# Computed Effects of Mutations in a Minibinder Against PurS

A proline at the start of a helix is the most distinctive feature of the surface studied here, which lies on phosphoribosylformylglycinamidine synthase subunit PurS from unclassified *Synechococcus*. PurS is a small component of the machinery for purine biosynthesis. Around the proline, the target offers small and charged helix residues on one side and a loop with exposed backbone on the other. The binder is a minibinder of 94 residues.

No binding was measured: the structures and the outcomes alike came from a structure prediction model.

Target sequence: MPRFKARVLVHLRPSVLDPAGEATRSAAARLGIEGLQRLRIGKAVEMELEAPDEQEARRRLELLSDRLLANPVIEDWSLELDKP

Starting binder sequence: NEFFRKLEEYLELQKSQEILPERIIWGLDLITNIKALYKYVKDNPDLSEEEREKIYDVAGQLVDIAKRYAEKMDSPFFKQKYEELLRFIEEARQ

Computed backbone of the complex, before any changes:
């Protein structure tokens, strides 16, 4: 059965406050790093999945992302699926 | 201002979130963001007393949500992270 490598990026929607991003931007300013207008922190989830084909791999990874990895109230996700 | 408007919205979104025992990542993210609010206060000494108190009030309500995560999850790992959060807050307020 083919093994697929994948990455899911999970990030807060633009309108949702990112406390970690705001704290990091404040810390950067105190270090003298100027000009940071926006800083957003997200999660990268790296995975390997055995599936019969790419379509089934994508279907399973999209379900995982939508139901488990991303908090649907505040986050969006994107999937990058590498070919074997 | 925009930060405080978004802070109120963030709290309401977190209060609306159903707590599901299998969603440990959501609880861990919440803990991370509570810590970030305390760091934000430390890094912004120009905040007024009223502004600082508002951030602490929201953070406290978020801690109550994190406590509910710890109670619903059968995860010693998550319970440990929650206890570490409480110690972090104690030190941050000193």
């Amino acid at each position: 059965m083919p093994r697929f490598k994948a990455r899911v990026l999970v990030h807060l929607r633009p309108s949702v406050l990112d406390p970690a991003g705001e704290a990091t931007r404040s810390a950067a300013a105190r270090l003298g790093i100027e000009g940071l207008q926006r800083l957003r922190i997200g999660k990268a989830v790296e995975m390997e999945l055995e599936a019969p084909d790419e379509q089934e791999a994508r279907r399973r990874l999209e379900l995982l992302s939508d139901r488990l990895l991303a908090n649907p109230v505040i986050e969006d996700w994107s999937l990058e699926l590498d070919k074997p | 201002n925009e930060f405080f408007r978004k802070l109120e919205e963030y709290l309401e979104l977190q209060k609306s979130q159903e707590i599901l025992p299998e969603r440990i990542i959501w609880g861990l993210d919440l803990i991370t963001n509570i810590k970030a609010l305390y760091k934000y206060v430390k890094d912004n000494p120009d905040l007024s007393e009223e502004e600082r108190e508002k951030i602490y009030d929201v953070a406290g309500q978020l801690v109550d949500i994190a406590k509910r995560y710890a109670e619903k999850m059968d995860s010693p790992f998550f319970k440990q992270k929650y206890e570490e959060l409480l110690r972090f807050i104690e030190e941050a307020r000193q």

In the starting model, two binder helices and the loop after the first covered the site. Binder Tyr10, Asn33, Ala36 and Leu37 surrounded the distinctive proline, target Pro19. Binder Trp26 sat over the target loop at Ala70, Asn71 and Pro72, and binder Asp29 formed a salt bridge with target Lys43. At the far end of the second helix, binder Asp43 paired with target Arg30. Each trial below was compared with the best design so far.

## 1. Trial 1: Ile25Val/Tyr40Arg

Ile25Val trimmed a side chain near the start of the binder's second helix, while Tyr40Arg replaced an aromatic residue near its end with a positive one. The pair was a far poorer predicted binder, and the starting design was kept. Ile25 had rested against target Lys43 and Tyr40 against target Glu22, but the model placed neither replacement with confidence. An arginine might have been expected to suit Glu22, yet its charge brought no visible benefit. The two mutations were not separated, so the loss cannot be assigned to either.

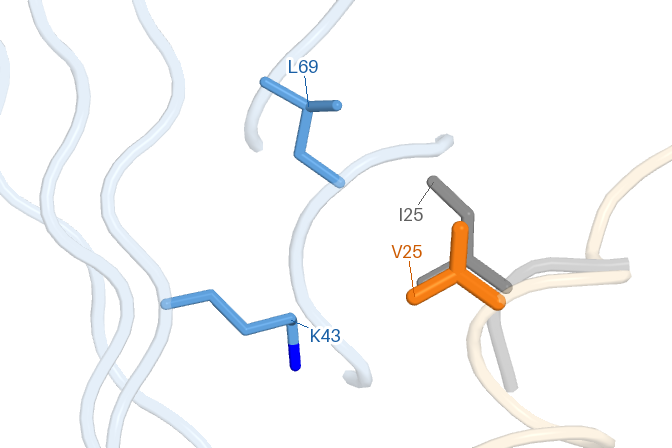
Close-up of Ile25Val, with the old side chain in gray, the new one in orange, and target Lys43 and Leu69 in blue. Dashes in these pictures mark polar contacts in a single prediction; a bond that most other predictions lack is treated as absent in the text.

## 2. Trial 2: Asp43Asn

Asp43Asn removed a negative charge at the end of the binder's second helix while barely changing the side chain's size. Predicted binding was stronger, and the mutation was carried forward. Asp43 had formed a salt bridge with target Arg30. Asn43 gave that up but still lay against Arg30, touched target Ser26, and hydrogen-bonded to the backbone of target Ala23. A plausible inference is that a neutral amide suited this mixed, polar patch better than a full charge did.

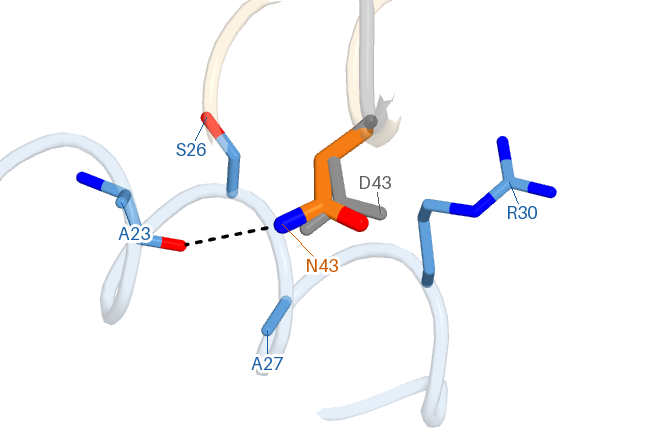
Close-up of Asp43Asn, with target Ala23, Ser26, Ala27 and Arg30.

## 3. Trial 3: Leu37Ala

Leu37Ala cut back a hydrophobic side chain in the middle of the binder's second helix. The predicted effect was strongly negative, and the best design so far stood. Leu37 had covered target Pro19, whereas the model gave no reliable position for Ala37. Alanine is probably too small to fill the space over the proline, leaving hydrophobic surface poorly covered.

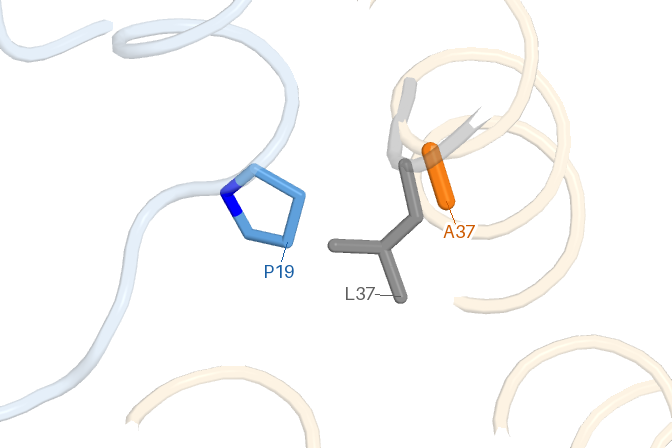
Close-up of Leu37Ala, with target Pro19.

## 4. Trial 4: Ala36Phe/Leu37Phe

Ala36Phe/Leu37Phe put two aromatic rings side by side in the second helix, facing target Pro19. The double mutant was a poorer predicted binder and was not carried forward. Contacts were not lacking: Phe36 kept those of Ala36 with target Pro19 and Ala20 and added Ala23, while Phe37 touched target Leu17 as well as Pro19. The likeliest inference is that so much added bulk crowded a close-fitting surface, though the trial does not show which ring mattered more.

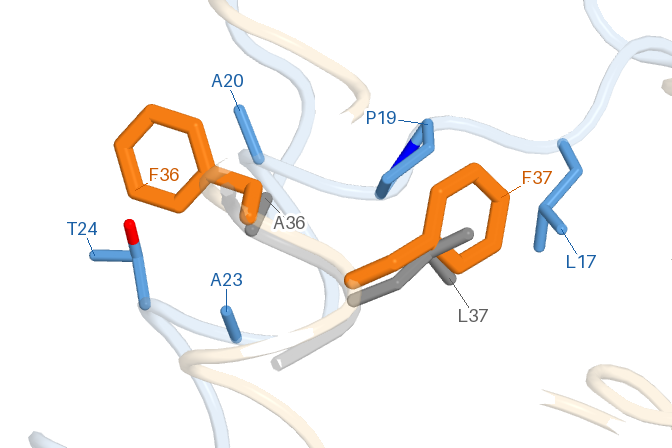
Close-up of Ala36Phe/Leu37Phe, with target Leu17, Pro19, Ala20, Ala23 and Thr24.

## 5. Trial 5: Lys39Leu

Lys39Leu exchanged a charged side chain for a hydrophobic one at the rim of the second helix. Predicted binding was weaker, and Lys39 was retained. Both residues only grazed target Ala23, so the contacts do not account for the result. Leucine may simply have exposed hydrophobic surface without gaining anything to cover it.

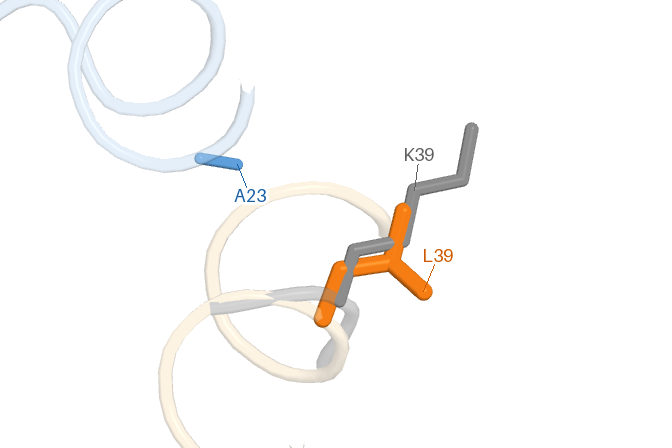
Close-up of Lys39Leu, with target Ala23.

## 6. Trial 6: Ser16Asp/Gln17Lys

Ser16Asp/Gln17Lys introduced a negative and a positive charge where the binder's first helix runs into a loop. The result was a far poorer predicted binder, and the best design so far was unchanged. Ser16 had made only slight contact with target Val73, and Asp16 made none that lasted. Gln17 had hydrogen-bonded to target Asn71; Lys17 lay against Asn71 and Val73 without that bond. Its loss may have contributed, but the two mutations cannot be told apart.

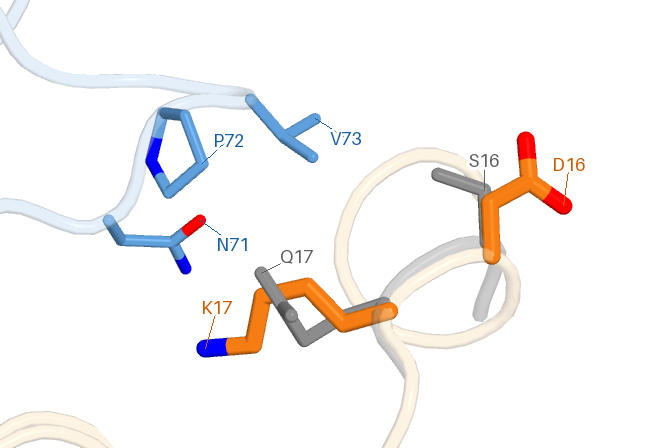
Close-up of Ser16Asp/Gln17Lys, with target Asn71, Pro72 and Val73.

## 7. Trial 7: Gln14Met/Trp26His

Gln14Met placed a flexible hydrophobic side chain on the first helix, and Trp26His swapped a large aromatic residue for a smaller, more polar one on the second. Together they gave a better predicted binder, and both were carried forward. Gln14 had scarcely met target Ile74, while Met14 rested firmly against it, a sensible match of hydrophobic surfaces. Trp26 had hydrogen-bonded to the backbone of target Leu68 and covered Ala70, Asn71 and Pro72. His26 bonded to the backbone of Leu68, Ala70 and Asn71, but no longer touched Pro72. Binder Leu13 also lost its contacts with target Val16 and Val73. This trial alone could not divide the credit.

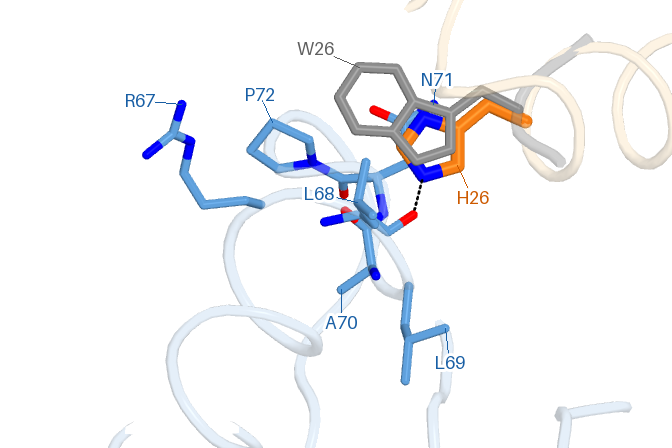
Close-up of Trp26His, with target Arg67, Leu68, Leu69, Ala70, Asn71 and Pro72.

## 8. Trial 8: Phe3Thr/Ile25Trp

Phe3Thr shrank an aromatic residue near the start of the first helix, and Ile25Trp enlarged a hydrophobic one on the second. The pair was a poorer predicted binder, so neither mutation was kept. Trp25 held on to target Lys43, reached Val45 and Leu69, and hydrogen-bonded to the backbone of Leu69. Thr3, however, lost Phe3's contacts with target Leu17 and Glu22, and binder Lys6 also came away from Leu17. The lost hydrophobic cover at Leu17 may have outweighed the tryptophan's gains, but the mutations were not tested separately.

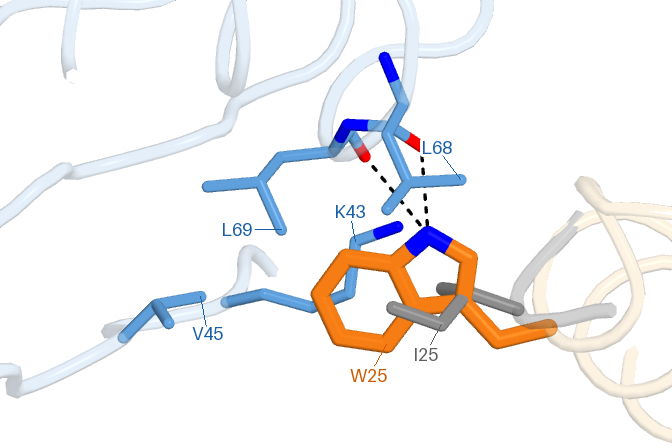
Close-up of Ile25Trp, with target Lys43, Val45, Leu68 and Leu69.

## 9. Trial 9: His26Glu

His26Glu put a negative charge over the target's exposed loop. The predicted effect was negative, and His26 stayed. The hydrogen bonds from His26 to the backbone of target Leu68, Ala70 and Asn71 all disappeared, leaving Glu26 only a contact with Asn71. Binder Met14 also lost its hold on target Ile74. A new salt bridge between binder Glu22 and target Arg67 did not make up the difference. The missing backbone bonds are the most likely reason.

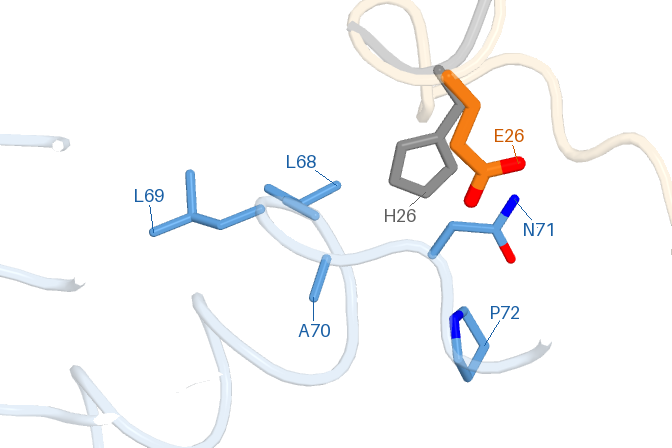
Close-up of His26Glu, with target Leu68, Leu69, Ala70, Asn71 and Pro72.

## 10. Trial 10: Met14Phe

Met14Phe replaced a flexible hydrophobic side chain with a rigid aromatic one on the first helix. Predicted binding was weaker, and Met14 was kept. Phe14 still met target Ile74, and binder Leu13 even regained contact with target Val73, so the contacts do not explain the drop. Phenylalanine's stiffer, broader shape may have fitted less well.

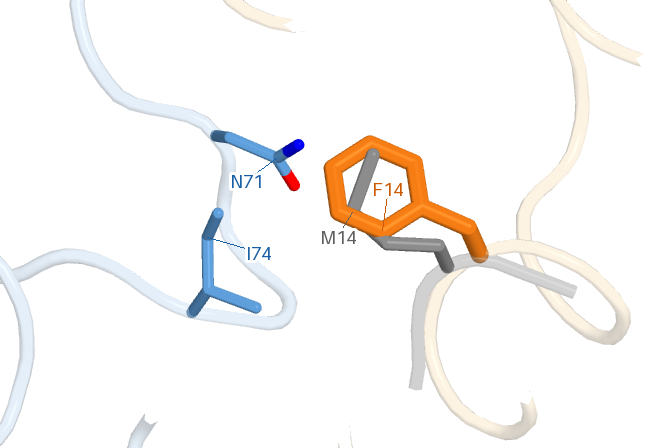
Close-up of Met14Phe, with target Asn71 and Ile74.

## 11. Trial 11: Ser16Tyr/Ala36Trp

Ser16Tyr/Ala36Trp added a large aromatic side chain at the end of the first helix and another in the middle of the second. This was a far poorer predicted binder, and the best design so far remained in place. Tyr16 found no lasting contact. Trp36 touched target Pro19, Ala20 and Ala23, but binder Tyr10 lost Pro19, Met14 lost Ile74 and Gln17 lost Val73. Added bulk may have pushed neighboring contacts apart, though either mutation could have been responsible.

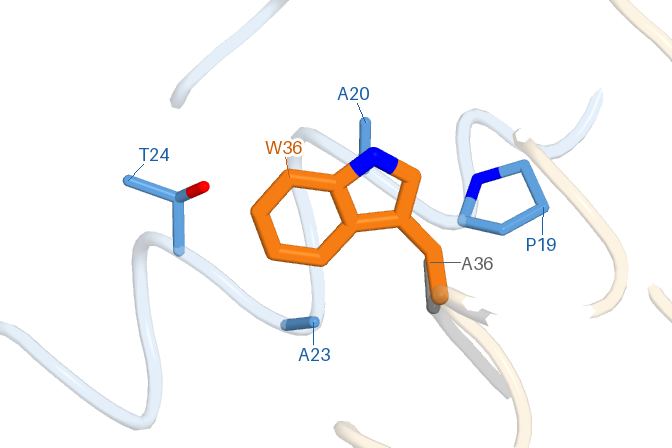
Close-up of Ala36Trp, with target Pro19, Ala20, Ala23 and Thr24.

## 12. Trial 12: His26Trp

His26Trp restored the starting design's tryptophan while leaving Met14 and Asn43 in place. The predicted effect was neutral, and His26 was retained. Trp26 recovered contact with target Pro72 and kept hydrogen bonds to the backbone of Leu68 and Ala70, but lost the one to Asn71. More aromatic surface seems to have offset the lost bond. The near tie also suggests that Gln14Met supplied most of the gain in Trial 7.

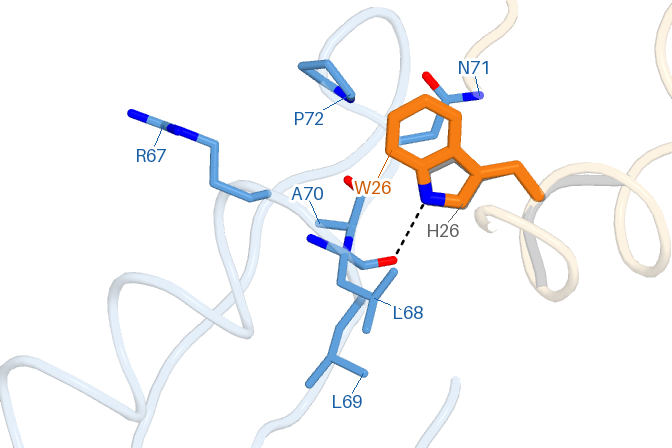
Close-up of His26Trp, with target Arg67, Leu68, Leu69, Ala70, Asn71 and Pro72.

## 13. Trial 13: Arg23Tyr/Tyr40Lys

Arg23Tyr exchanged a positive loop residue for an aromatic one, and Tyr40Lys did the reverse on the second helix. Together they made a poorer predicted binder and were not adopted. Arg23 had hydrogen-bonded to the backbone of target Arg67, despite the like charges nearby; Tyr23 instead lay against Leu68. Tyr40 had covered target Glu22 and Ala23, but Lys40 held no steady contact. His26 also lost its backbone bonds to Ala70 and Asn71. These losses fit the weaker prediction without showing which mutation caused it.

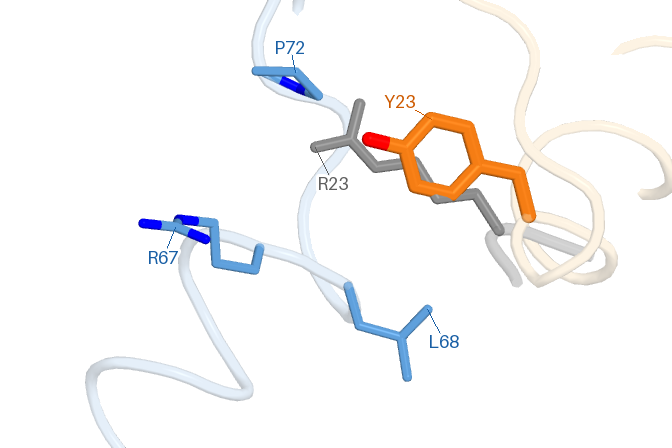
Close-up of Arg23Tyr, with target Arg67, Leu68 and Pro72.

## 14. Trial 14: Thr32Trp

Thr32Trp set a large aromatic side chain on the second helix where threonine had made no steady contact. Predicted binding was essentially unchanged, and Thr32 was kept. Trp32 did reach target Ala20, but so small a partner may offer too little surface to reward the extra size.

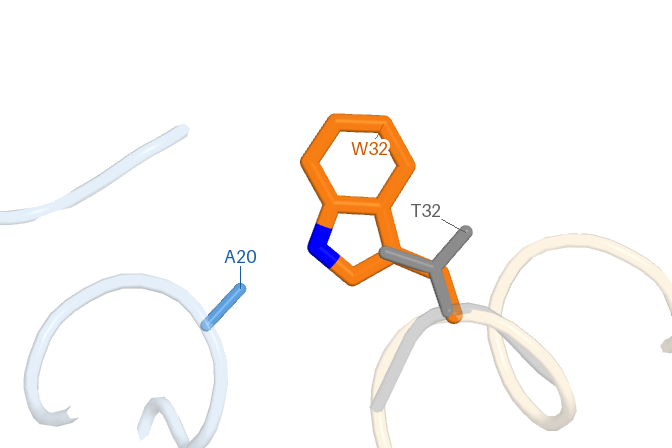
Close-up of Thr32Trp, with target Ala20.

## 15. Trial 15: Asn33Lys

Asn33Lys substituted a long, positive side chain for a short amide facing target Pro19. The mutant was a poorer predicted binder, and Asn33 stayed. Lys33 kept contact with Pro19 and reached target Leu12, but the hydrogen bond to the backbone of target Ala20 was lost, as was binder Tyr10's contact with Pro19. Losing that polar bond is a reasonable explanation.

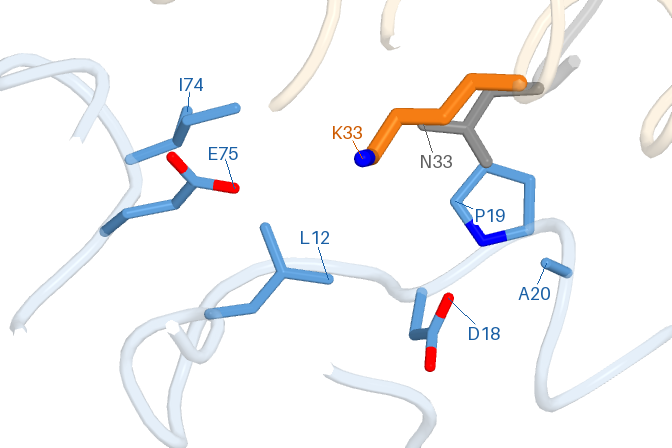
Close-up of Asn33Lys, with target Leu12, Asp18, Pro19, Ala20, Ile74 and Glu75.

## 16. Trial 16: Asn33Ile/Leu37Met

Asn33Ile/Leu37Met replaced the same amide with a hydrophobic residue and exchanged one hydrophobic side chain for a more flexible one. Predicted binding was much weaker, and neither mutation was accepted. Ile33 and Met37 both still touched target Pro19, but the bond to the backbone of Ala20 was again missing, and Tyr10 again lost Pro19. Isoleucine cannot form that side-chain hydrogen bond, which probably contributed; the share due to Met37 is unknown.

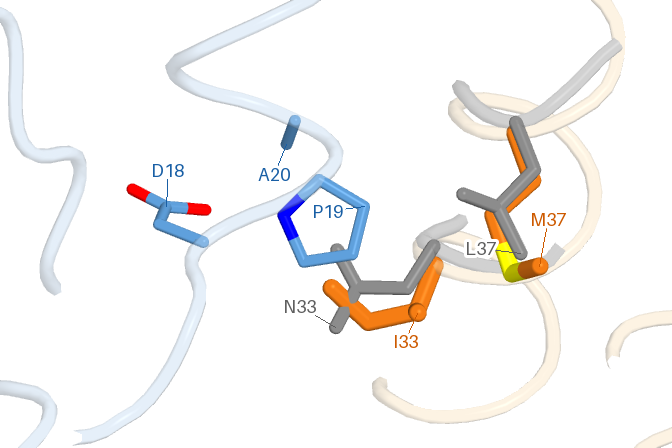
Close-up of Asn33Ile/Leu37Met, with target Asp18, Pro19 and Ala20.

## Final design

The overall best was the design from Trial 7, carrying Gln14Met, Trp26His and Asp43Asn. It was a far better predicted binder than the starting design. In its final model, Asn43 touched target Ser26 and Arg30, but the bond to the backbone of Ala23 seen in Trial 2 was absent, so that bond is an uncertain explanation for the gain.

Final binder sequence: NEFFRKLEEYLELMKSQEILPERIIHGLDLITNIKALYKYVKNNPDLSEEEREKIYDVAGQLVDIAKRYAEKMDSPFFKQKYEELLRFIEEARQ

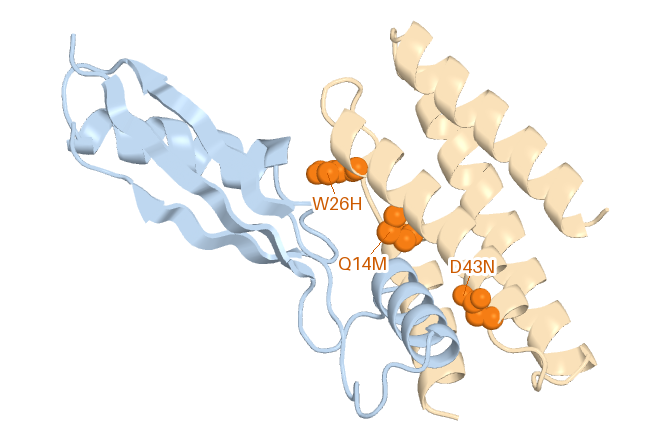
The whole final complex, with the target in pale blue, the binder in pale orange, and the side chains that differ from the start as orange spheres.

## What this target wants from a binder

Around target Pro19, the predictions favored a close, mixed surface. Leucine was preferred at binder position 37: alanine was much worse on its own, while phenylalanine and methionine appeared only in weaker pairs. Position 33 called for asparagine, whose side chain can bond to the backbone of Ala20; lysine failed alone and isoleucine failed in a pair. Small Ala36 seemed to suit its place, since both larger aromatic replacements came in weaker combinations.

Over the loop from Leu68 to Pro72, position 26 needed a side chain that could both cover the surface and bond to exposed backbone. Histidine and tryptophan were about equal, and glutamate was worse. Beside Ile74, methionine at position 14 was favored over phenylalanine and probably over glutamine. Near Arg30, neutral asparagine at position 43 was favored over aspartate, even at the cost of a salt bridge.

At the rim, the predictions favored keeping Lys39 over leucine, and gave no reward for a tryptophan at position 32. Phe3, Ser16, Gln17, Arg23, Ile25 and Tyr40 were altered only in losing pairs, so keeping them is the cautious choice, not a proven need. In particular, a positive charge at position 40 was in a losing pair twice, despite target Glu22 nearby. The salt bridge from Asp29 to target Lys43 was present throughout but never tested. Overall, the predictions advise against trading backbone hydrogen bonds for bulk or charge, and against judging a mutation by how many residues it touches.